Biochemist: The target is the PTS fructose transporter subunit IIBC from Bacillota, and the binder is a 93-residue minibinder.

Target sequence: MVITKNLVCLNRPERTKDAILDALCAKAVEAGRIADVQGYREAVAKREEEFSTALGYLVALPHGQSDAVTTPFVAVATTSEAFRWDDRSENLVRLVFMIGVPLKNRENTHLRILANISRKLMEDEFREKLLSLNDTEEAFALLSSIEA

Starting binder: EEEEEEEERKFLRFLIFFLAIVIIILSEAEQEREEGDEDAEEVRELVIELIEDIYERFKKNNVNPEEVRIFDELLDALFKAIDGRGEPEEEEE

Modelled complex:
Amino acid sequence: MVITKNLVCLNRPERTKDAILDALCAKAVEAGRIADVQGYREAVAKREEEFSTALGYLVALPHGQSDAVTTPFVAVATTSEAFRWDDRSENLVRLVFMIGVPLKNRENTHLRILANISRKLMEDEFREKLLSLNDTEEAFALLSSIEA
Amino acid sequence: EEEEEEEERKFLRFLIFFLAIVIIILSEAEQEREEGDEDAEEVRELVIELIEDIYERFKKNNVNPEEVRIFDELLDALFKAIDGRGEPEEEEE
Repeated sequence: MVITKNLVCLNRPERTKDAILDALCAKAVEAGRIADVQGYREAVAKREEEFSTALGYLVALPHGQSDAVTTPFVAVATTSEAFRWDDRSENLVRLVFMIGVPLKNRENTHLRILANISRKLMEDEFREKLLSLNDTEEAFALLSSIEA
Repeated sequence: EEEEEEEERKFLRFLIFFLAIVIIILSEAEQEREEGDEDAEEVRELVIELIEDIYERFKKNNVNPEEVRIFDELLDALFKAIDGRGEPEEEEE
């Protein structure tokens, strides 16, 4: 399971892209998913340079494929305040899905993770419920439906 | 009038969000294909499945037939573009 409860963080105080990515990377390191934070962050930065991942509806999908990632993961955060993700998009963000996969990406793992998350993110009810939750157990239960 | 404009803004926001997602996935799929590790047919099926799932849920939850028609036209265009990407592209001209 790429989403685990220890990778779900609600009502974070961070107000910049780098701050929230640092917070989520720390969680992913604790969970044993990232071996080299700098390497992973460089992979994410490269993808962000190609296309802003602030997609609208307060959603950002920072993602990277790197040898710095030991096992595929998705780290999820909500922030207490909406903030501007980068200079390339006017979109504000409160809901962050940070995705990491190893370079040895078997069976389209990267694309499959993106697709599964995308299906749920298109649903207003899913986004609104997730943003409203204050209990990590409830948030994790909702997030488990992405793969169910 | 104001409610009608808000409805149009919601639909446009939905379409922009949808397209942004599709663009990200297609961009990642193209990068994987260029590296020679990707089964082009499997990627195409994954993208089509995703688009169809989103469309079916939209139709089930949307009562505005004009919005359904517009989205359907958008999907027709996307599927034509995706069908052209299901095989290795030859260089043009």

What is the site like?

Structural biologist: It spans helices, loops and a strand, with hydrophobic target residues such as F51, L55, L111 and M122 alongside polar R47, H63 and R119. The binder lays its first two helices across it. All structures and binding changes here are computed predictions, not measurements.

Biochemist: The start is our running best. What does the binder mutation R13K do?

Structural biologist: The modelled interaction gets weaker. In helix 1, lysine rests against target Y57 as arginine does, but contacts elsewhere drop out, including binder I21 with target M122. The local contact doesn't explain why. R13 stays.

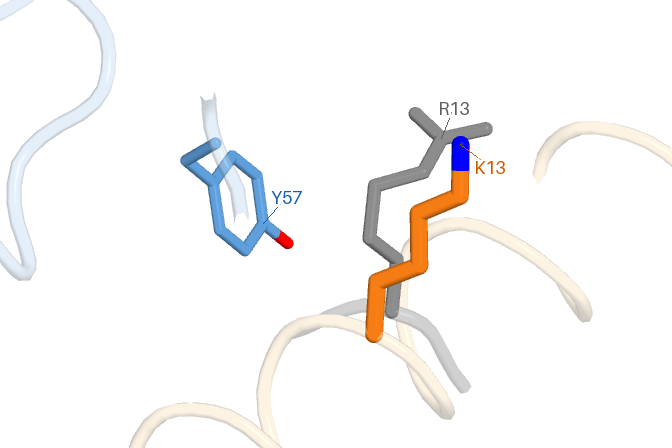
R13K beside target Y57, with the old side chain gray, the new one orange and target residues blue. Each close-up shows one of several predicted models, with close polar atoms joined by dashes; the description keeps to bonds found in a majority of the models.

Biochemist: And E28Q, further along helix 1?

Structural biologist: That is a large predicted loss. Binder E28 forms a salt bridge with target R47 and a hydrogen bond to H63. Glutamine has nearly the same shape, yet the binder can no longer be placed reliably, which suggests the negative charge matters.

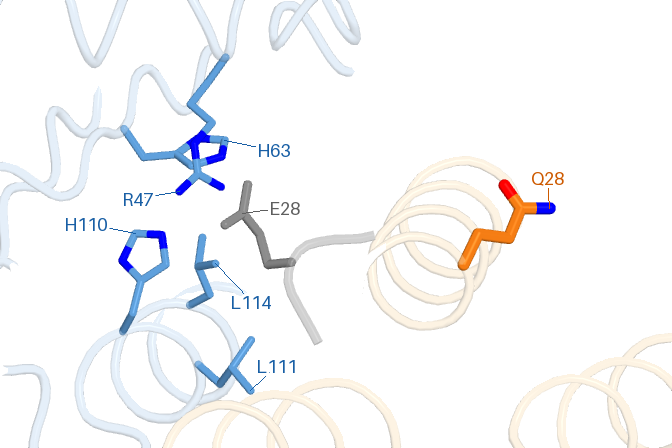
E28Q laid onto the earlier pose, near target R47, H63 and H110.

Biochemist: What about F18W in the same helix?

Structural biologist: It scores far below the running best. The phenylalanine lies against target M122. Tryptophan's larger ring may not fit there, though the variant's position is too uncertain to show a clash.

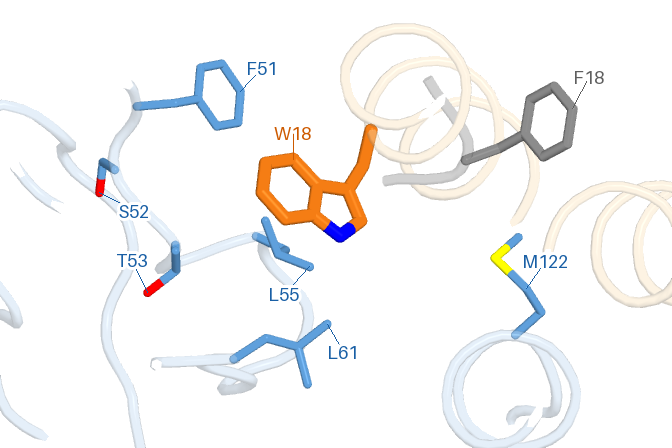
F18W overlaid on the earlier pose, with target F51, L55 and M122.

Biochemist: How does E38D/E49K/D53E fare?

Structural biologist: The predicted effect is strongly negative, with no dependable binding arrangement. Beforehand, binder loop residue E38 has no lasting contact, while in helix 2 E49 grazes target R119 and D53 forms a salt bridge with it. Adding a positive charge and lengthening the acid could upset that pairing, but no mutation is isolated.

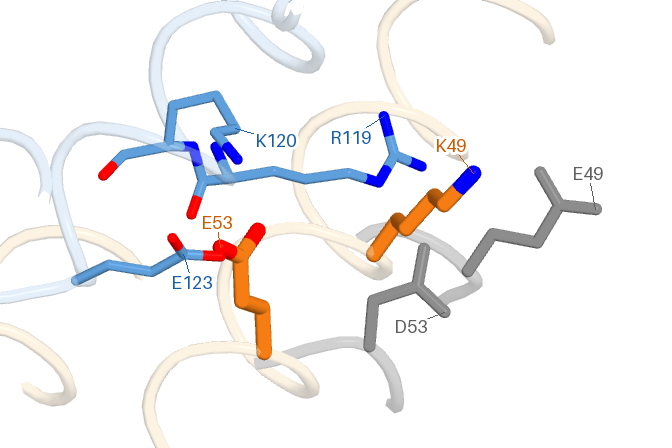
D53E and E49K laid onto the earlier pose, near target R119, K120 and E123.

Biochemist: What happens with I25L in helix 1?

Structural biologist: The design scores below the running best. Both isomers touch target L114, and binder E28 even adds a contact with target L111, so the contacts leave the loss unexplained.

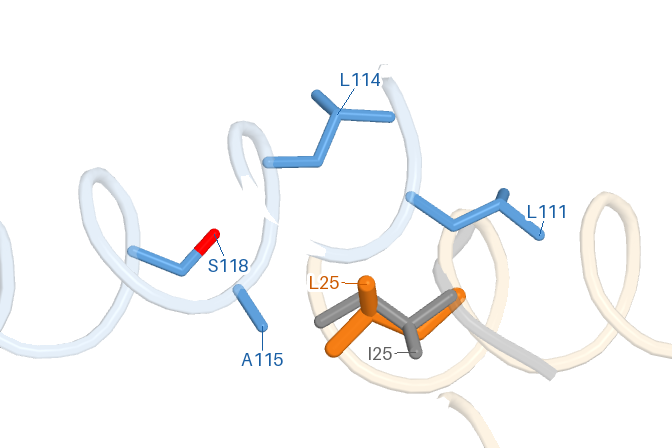
I25L among target L111, L114, A115 and S118.

Biochemist: And I21L/D37N/L50F?

Structural biologist: The modelled interaction gets stronger, and this becomes the running best. In helix 1, L21 keeps isoleucine's contacts with target S118 and M122 and also reaches L55. In the loop, where aspartate had no stable partner, N37 hydrogen-bonds to the backbone of target L103. In helix 2, F50 retains target S118 and R119 but gives up A115. Fuller hydrophobic packing or the new hydrogen bond may help, though the three mutations share the credit.

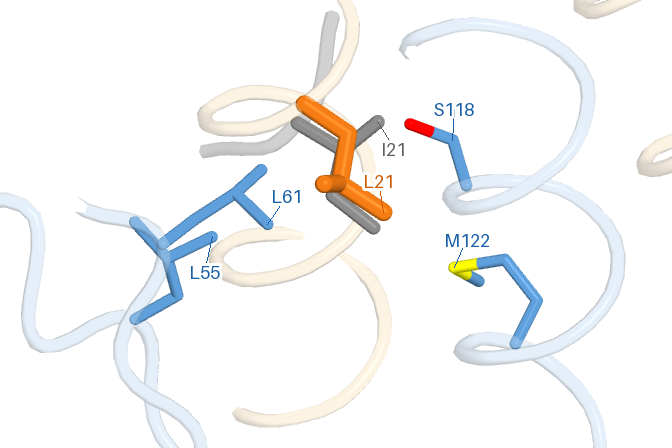
I21L with target L55, L61, S118 and M122.

Biochemist: On that background, what does S27E do?

Structural biologist: Predicted binding is essentially unchanged. This helix 1 serine only brushes target E50. Glutamate makes a salt bridge with target R47 but also sits near the negative E50, so attraction and repulsion may cancel. S27 stays.

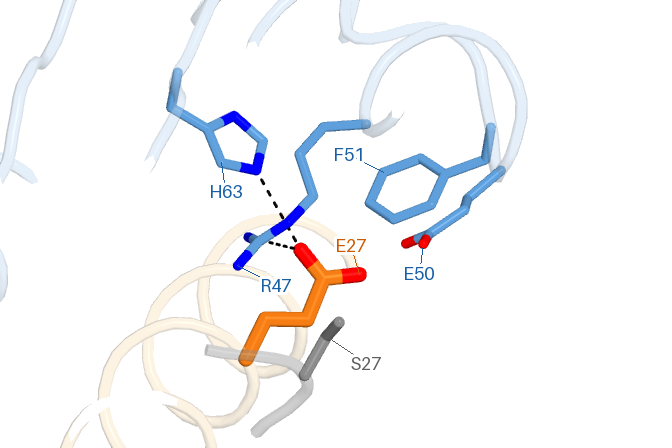
S27E near target R47, E50, F51 and H63.

Biochemist: How about R13I/E28H/F50I?

Structural biologist: It scores far below the running best, and its placement is unreliable. The mutations replace the binder's partners for target Y57, for R47, H63 and H110, and for S118 and R119, respectively. Losing the acid at 28 could be enough, judging by E28Q, but the others may contribute.

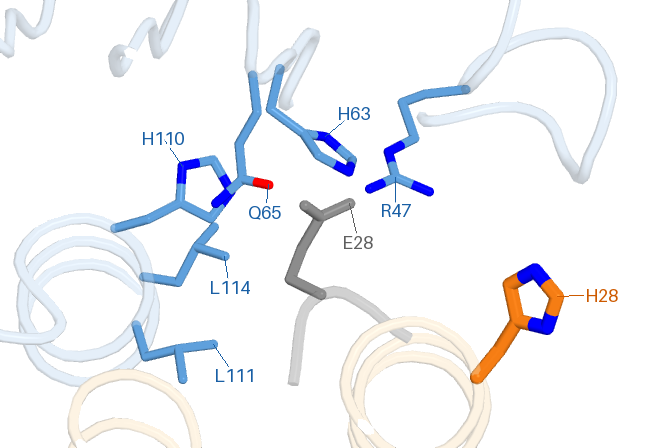
E28H superimposed on the earlier pose, with target R47, H63 and H110.

Biochemist: What comes of I24M in helix 1?

Structural biologist: The predicted effect is neutral. Isoleucine nestles among target F51, L55, H63 and L114, and methionine keeps these while adding L61. The pocket seems to accept either hydrophobic shape, and I24 is retained.

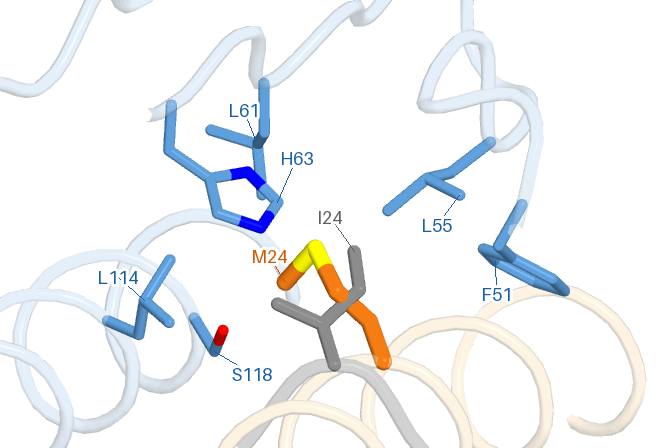
I24M among target F51, L55, L61, H63 and L114.

Biochemist: And F17R/L21N/L46A?

Structural biologist: The modelled interaction gets much weaker, leaving no trustworthy complex. Binder F17 normally covers target L55, G56, Y57, V59, L121 and M122, with binder L21 alongside, while L46 in helix 2 meets target L111 and R112. Charged, polar and smaller replacements probably strip away much of that hydrophobic packing.

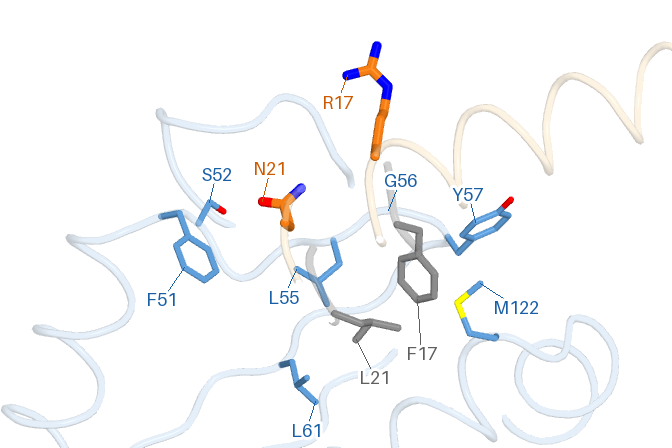
F17R and L21N laid onto the earlier pose, near target L55, Y57 and M122.

Biochemist: What does I23P/L46M/E49R give?

Structural biologist: A large predicted loss, with the binder's position unresolved. Originally I23 leans on target F51, L46 touches target L111 and R112, and E49 skims target R119. Proline could distort helix 1, and arginine could repel R119, but their effects can't be separated from that of L46M.

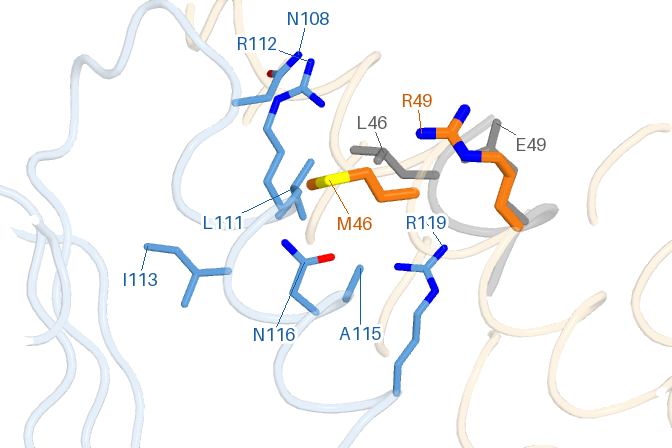
L46M and E49R overlaid on the earlier pose, with target L111, R112 and R119.

Biochemist: And E49Y by itself?

Structural biologist: The predicted effect is negative. Tyrosine lies against target R119, which glutamate hardly reaches, so more contact is not automatically better. An acid near that arginine may be more useful than a ring.

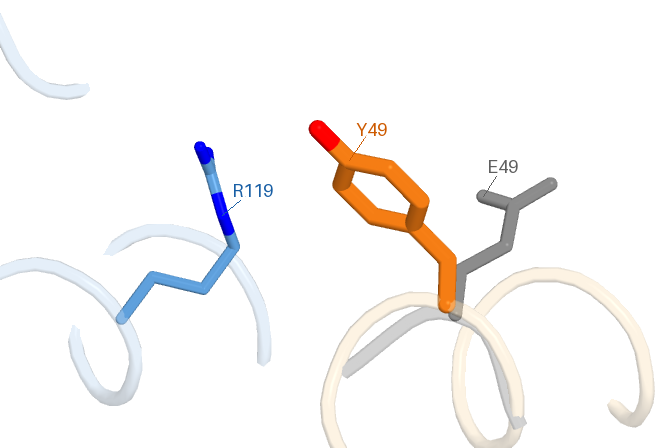
E49Y beside target R119.

Biochemist: Where does F18V/I25L/L46E land?

Structural biologist: It scores far below the running best. The smaller V18 nearly loses touch with target M122, and L25 keeps target L114 but not A115. E46 trades leucine's packing on target L111 and R112 for a salt bridge with R112. Binder F17 also loses target V59, and binder L21 loses M122. The new charge pair apparently cannot make up for thinner hydrophobic packing.

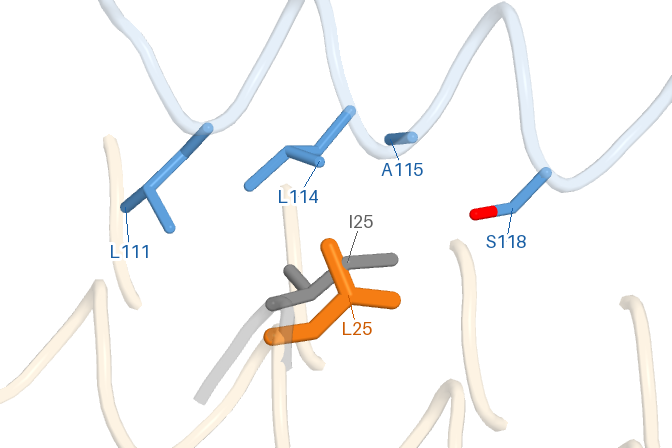
I25L in this combination, with target L111, L114, A115 and S118.

Biochemist: What about I24H?

Structural biologist: The modelled interaction becomes far weaker. Histidine keeps only target H63, giving up F51, L55 and L114, and the backbone hydrogen bond between binder F14 and target Y57 disappears. Since methionine is tolerated, this pocket probably needs a nonpolar side chain rather than a polar ring.

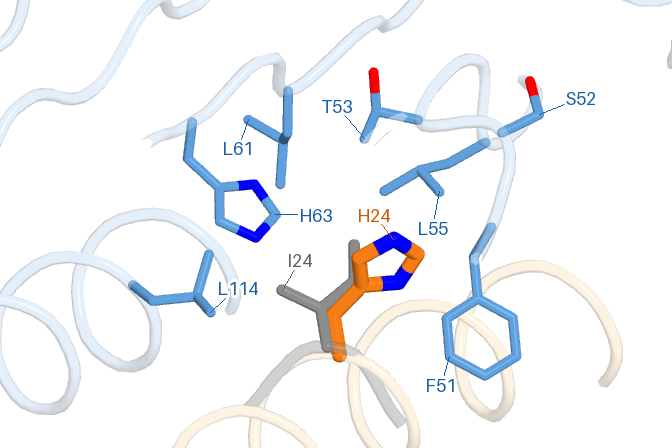
I24H among target F51, L55, H63 and L114.

Biochemist: How does F14K/E35D/F50Y do?

Structural biologist: It brings a predicted loss. In helix 1, K14 keeps the backbone hydrogen bond to target Y57 but leaves M122, pairing with target D124 while approaching the positive R127. The shorter D35 lets go of target L103. Y50 shifts from target S118 and R119 to L111, R112 and A115. Any of these could be responsible.

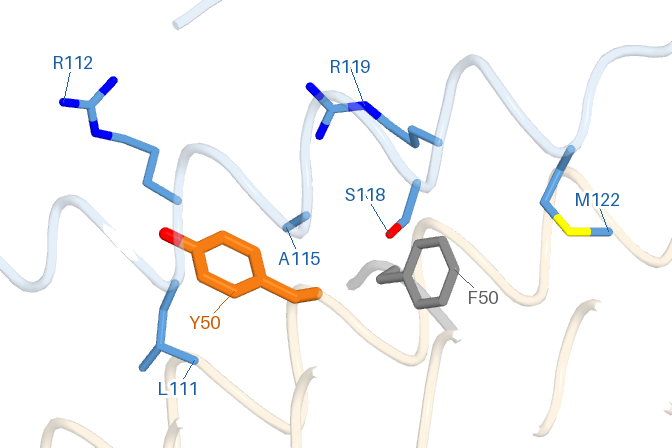
F50Y with target L111, R112, A115, S118 and R119.

Biochemist: And Q31K in helix 1?

Structural biologist: It scores above the running best and takes its place. Glutamine rests against target R47, and lysine keeps that contact while adding a salt bridge to target E50. That attraction seems to outweigh having a positive charge near R47.

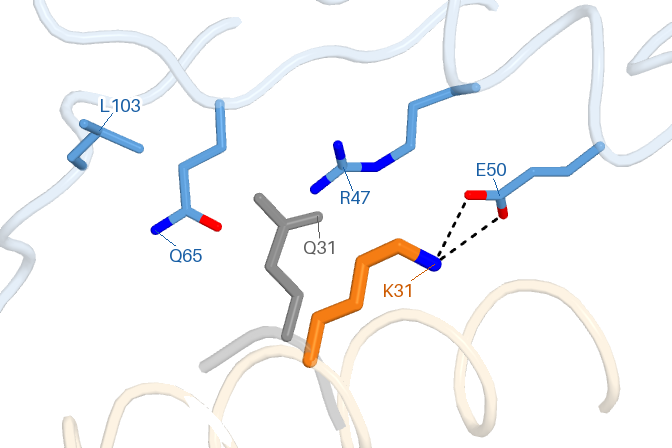
Q31K near target R47, E50, Q65 and L103.

Biochemist: With K31 in place, what does R13K/F18L/I25L do?

Structural biologist: It scores about level with the running best and isn't carried forward. K13 still touches target Y57, and L18 still touches target M122. L25 settles against target L114 and A115, which isoleucine only grazes here, and binder F50 gains target M122. R13K and I25L each score below the start on their own, so either their combination with F18L or the changed background may offset their cost.

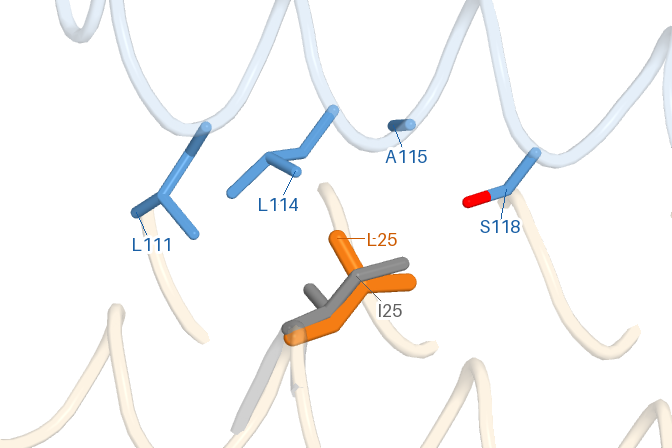
I25L shown against target L111, L114, A115 and S118.

Biochemist: Which design is best overall?

Structural biologist: The one carrying I21L/Q31K/D37N/L50F, which scores above the start and has a confidently predicted interface.

Its sequence: EEEEEEEERKFLRFLIFFLALVIIILSEAEKEREEGNEDAEEVRELVIEFIEDIYERFKKNNVNPEEVRIFDELLDALFKAIDGRGEPEEEEE

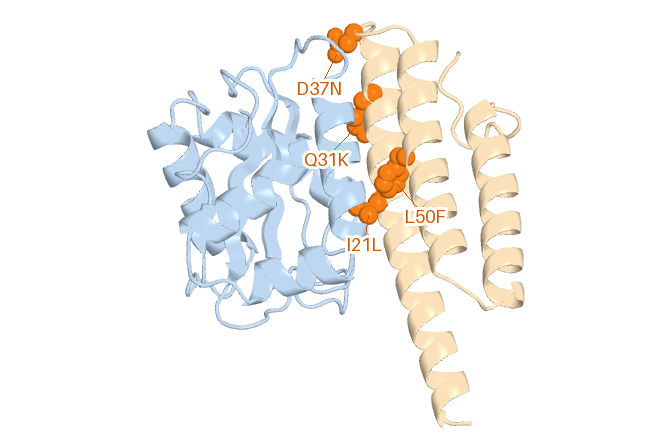
The whole final complex, with the target pale blue, the binder pale orange and side chains that differ from the start as orange spheres.

Biochemist: So what does this target want from a binder?

Structural biologist: The predictions favor a hydrophobic face on helix 1. Binder F14, F17, F18 and L21 gather around target M122 and the loop bearing L55 and Y57, while binder I24 fills the pocket by target F51 and L114. Position 24 accepts methionine, and 18 accepts leucine in at least one combination.

Beside that face, they favor glutamate at binder 28 for target R47 and H63, and lysine at 31 for target E50. On helix 2, the favored design has hydrophobic V43, L46, F50 and I54 along the target helix from L111 to M122, with acids at 49 and 53 near target R119. Most of those helix 2 positions are never varied alone, so that pattern is less certain.

The predictions argue against removing the charge at binder 28, and against tryptophan at 18, histidine at 24 or tyrosine at 49. More tentatively, the combined mutations warn against polar residues on the hydrophobic face and proline within helix 1.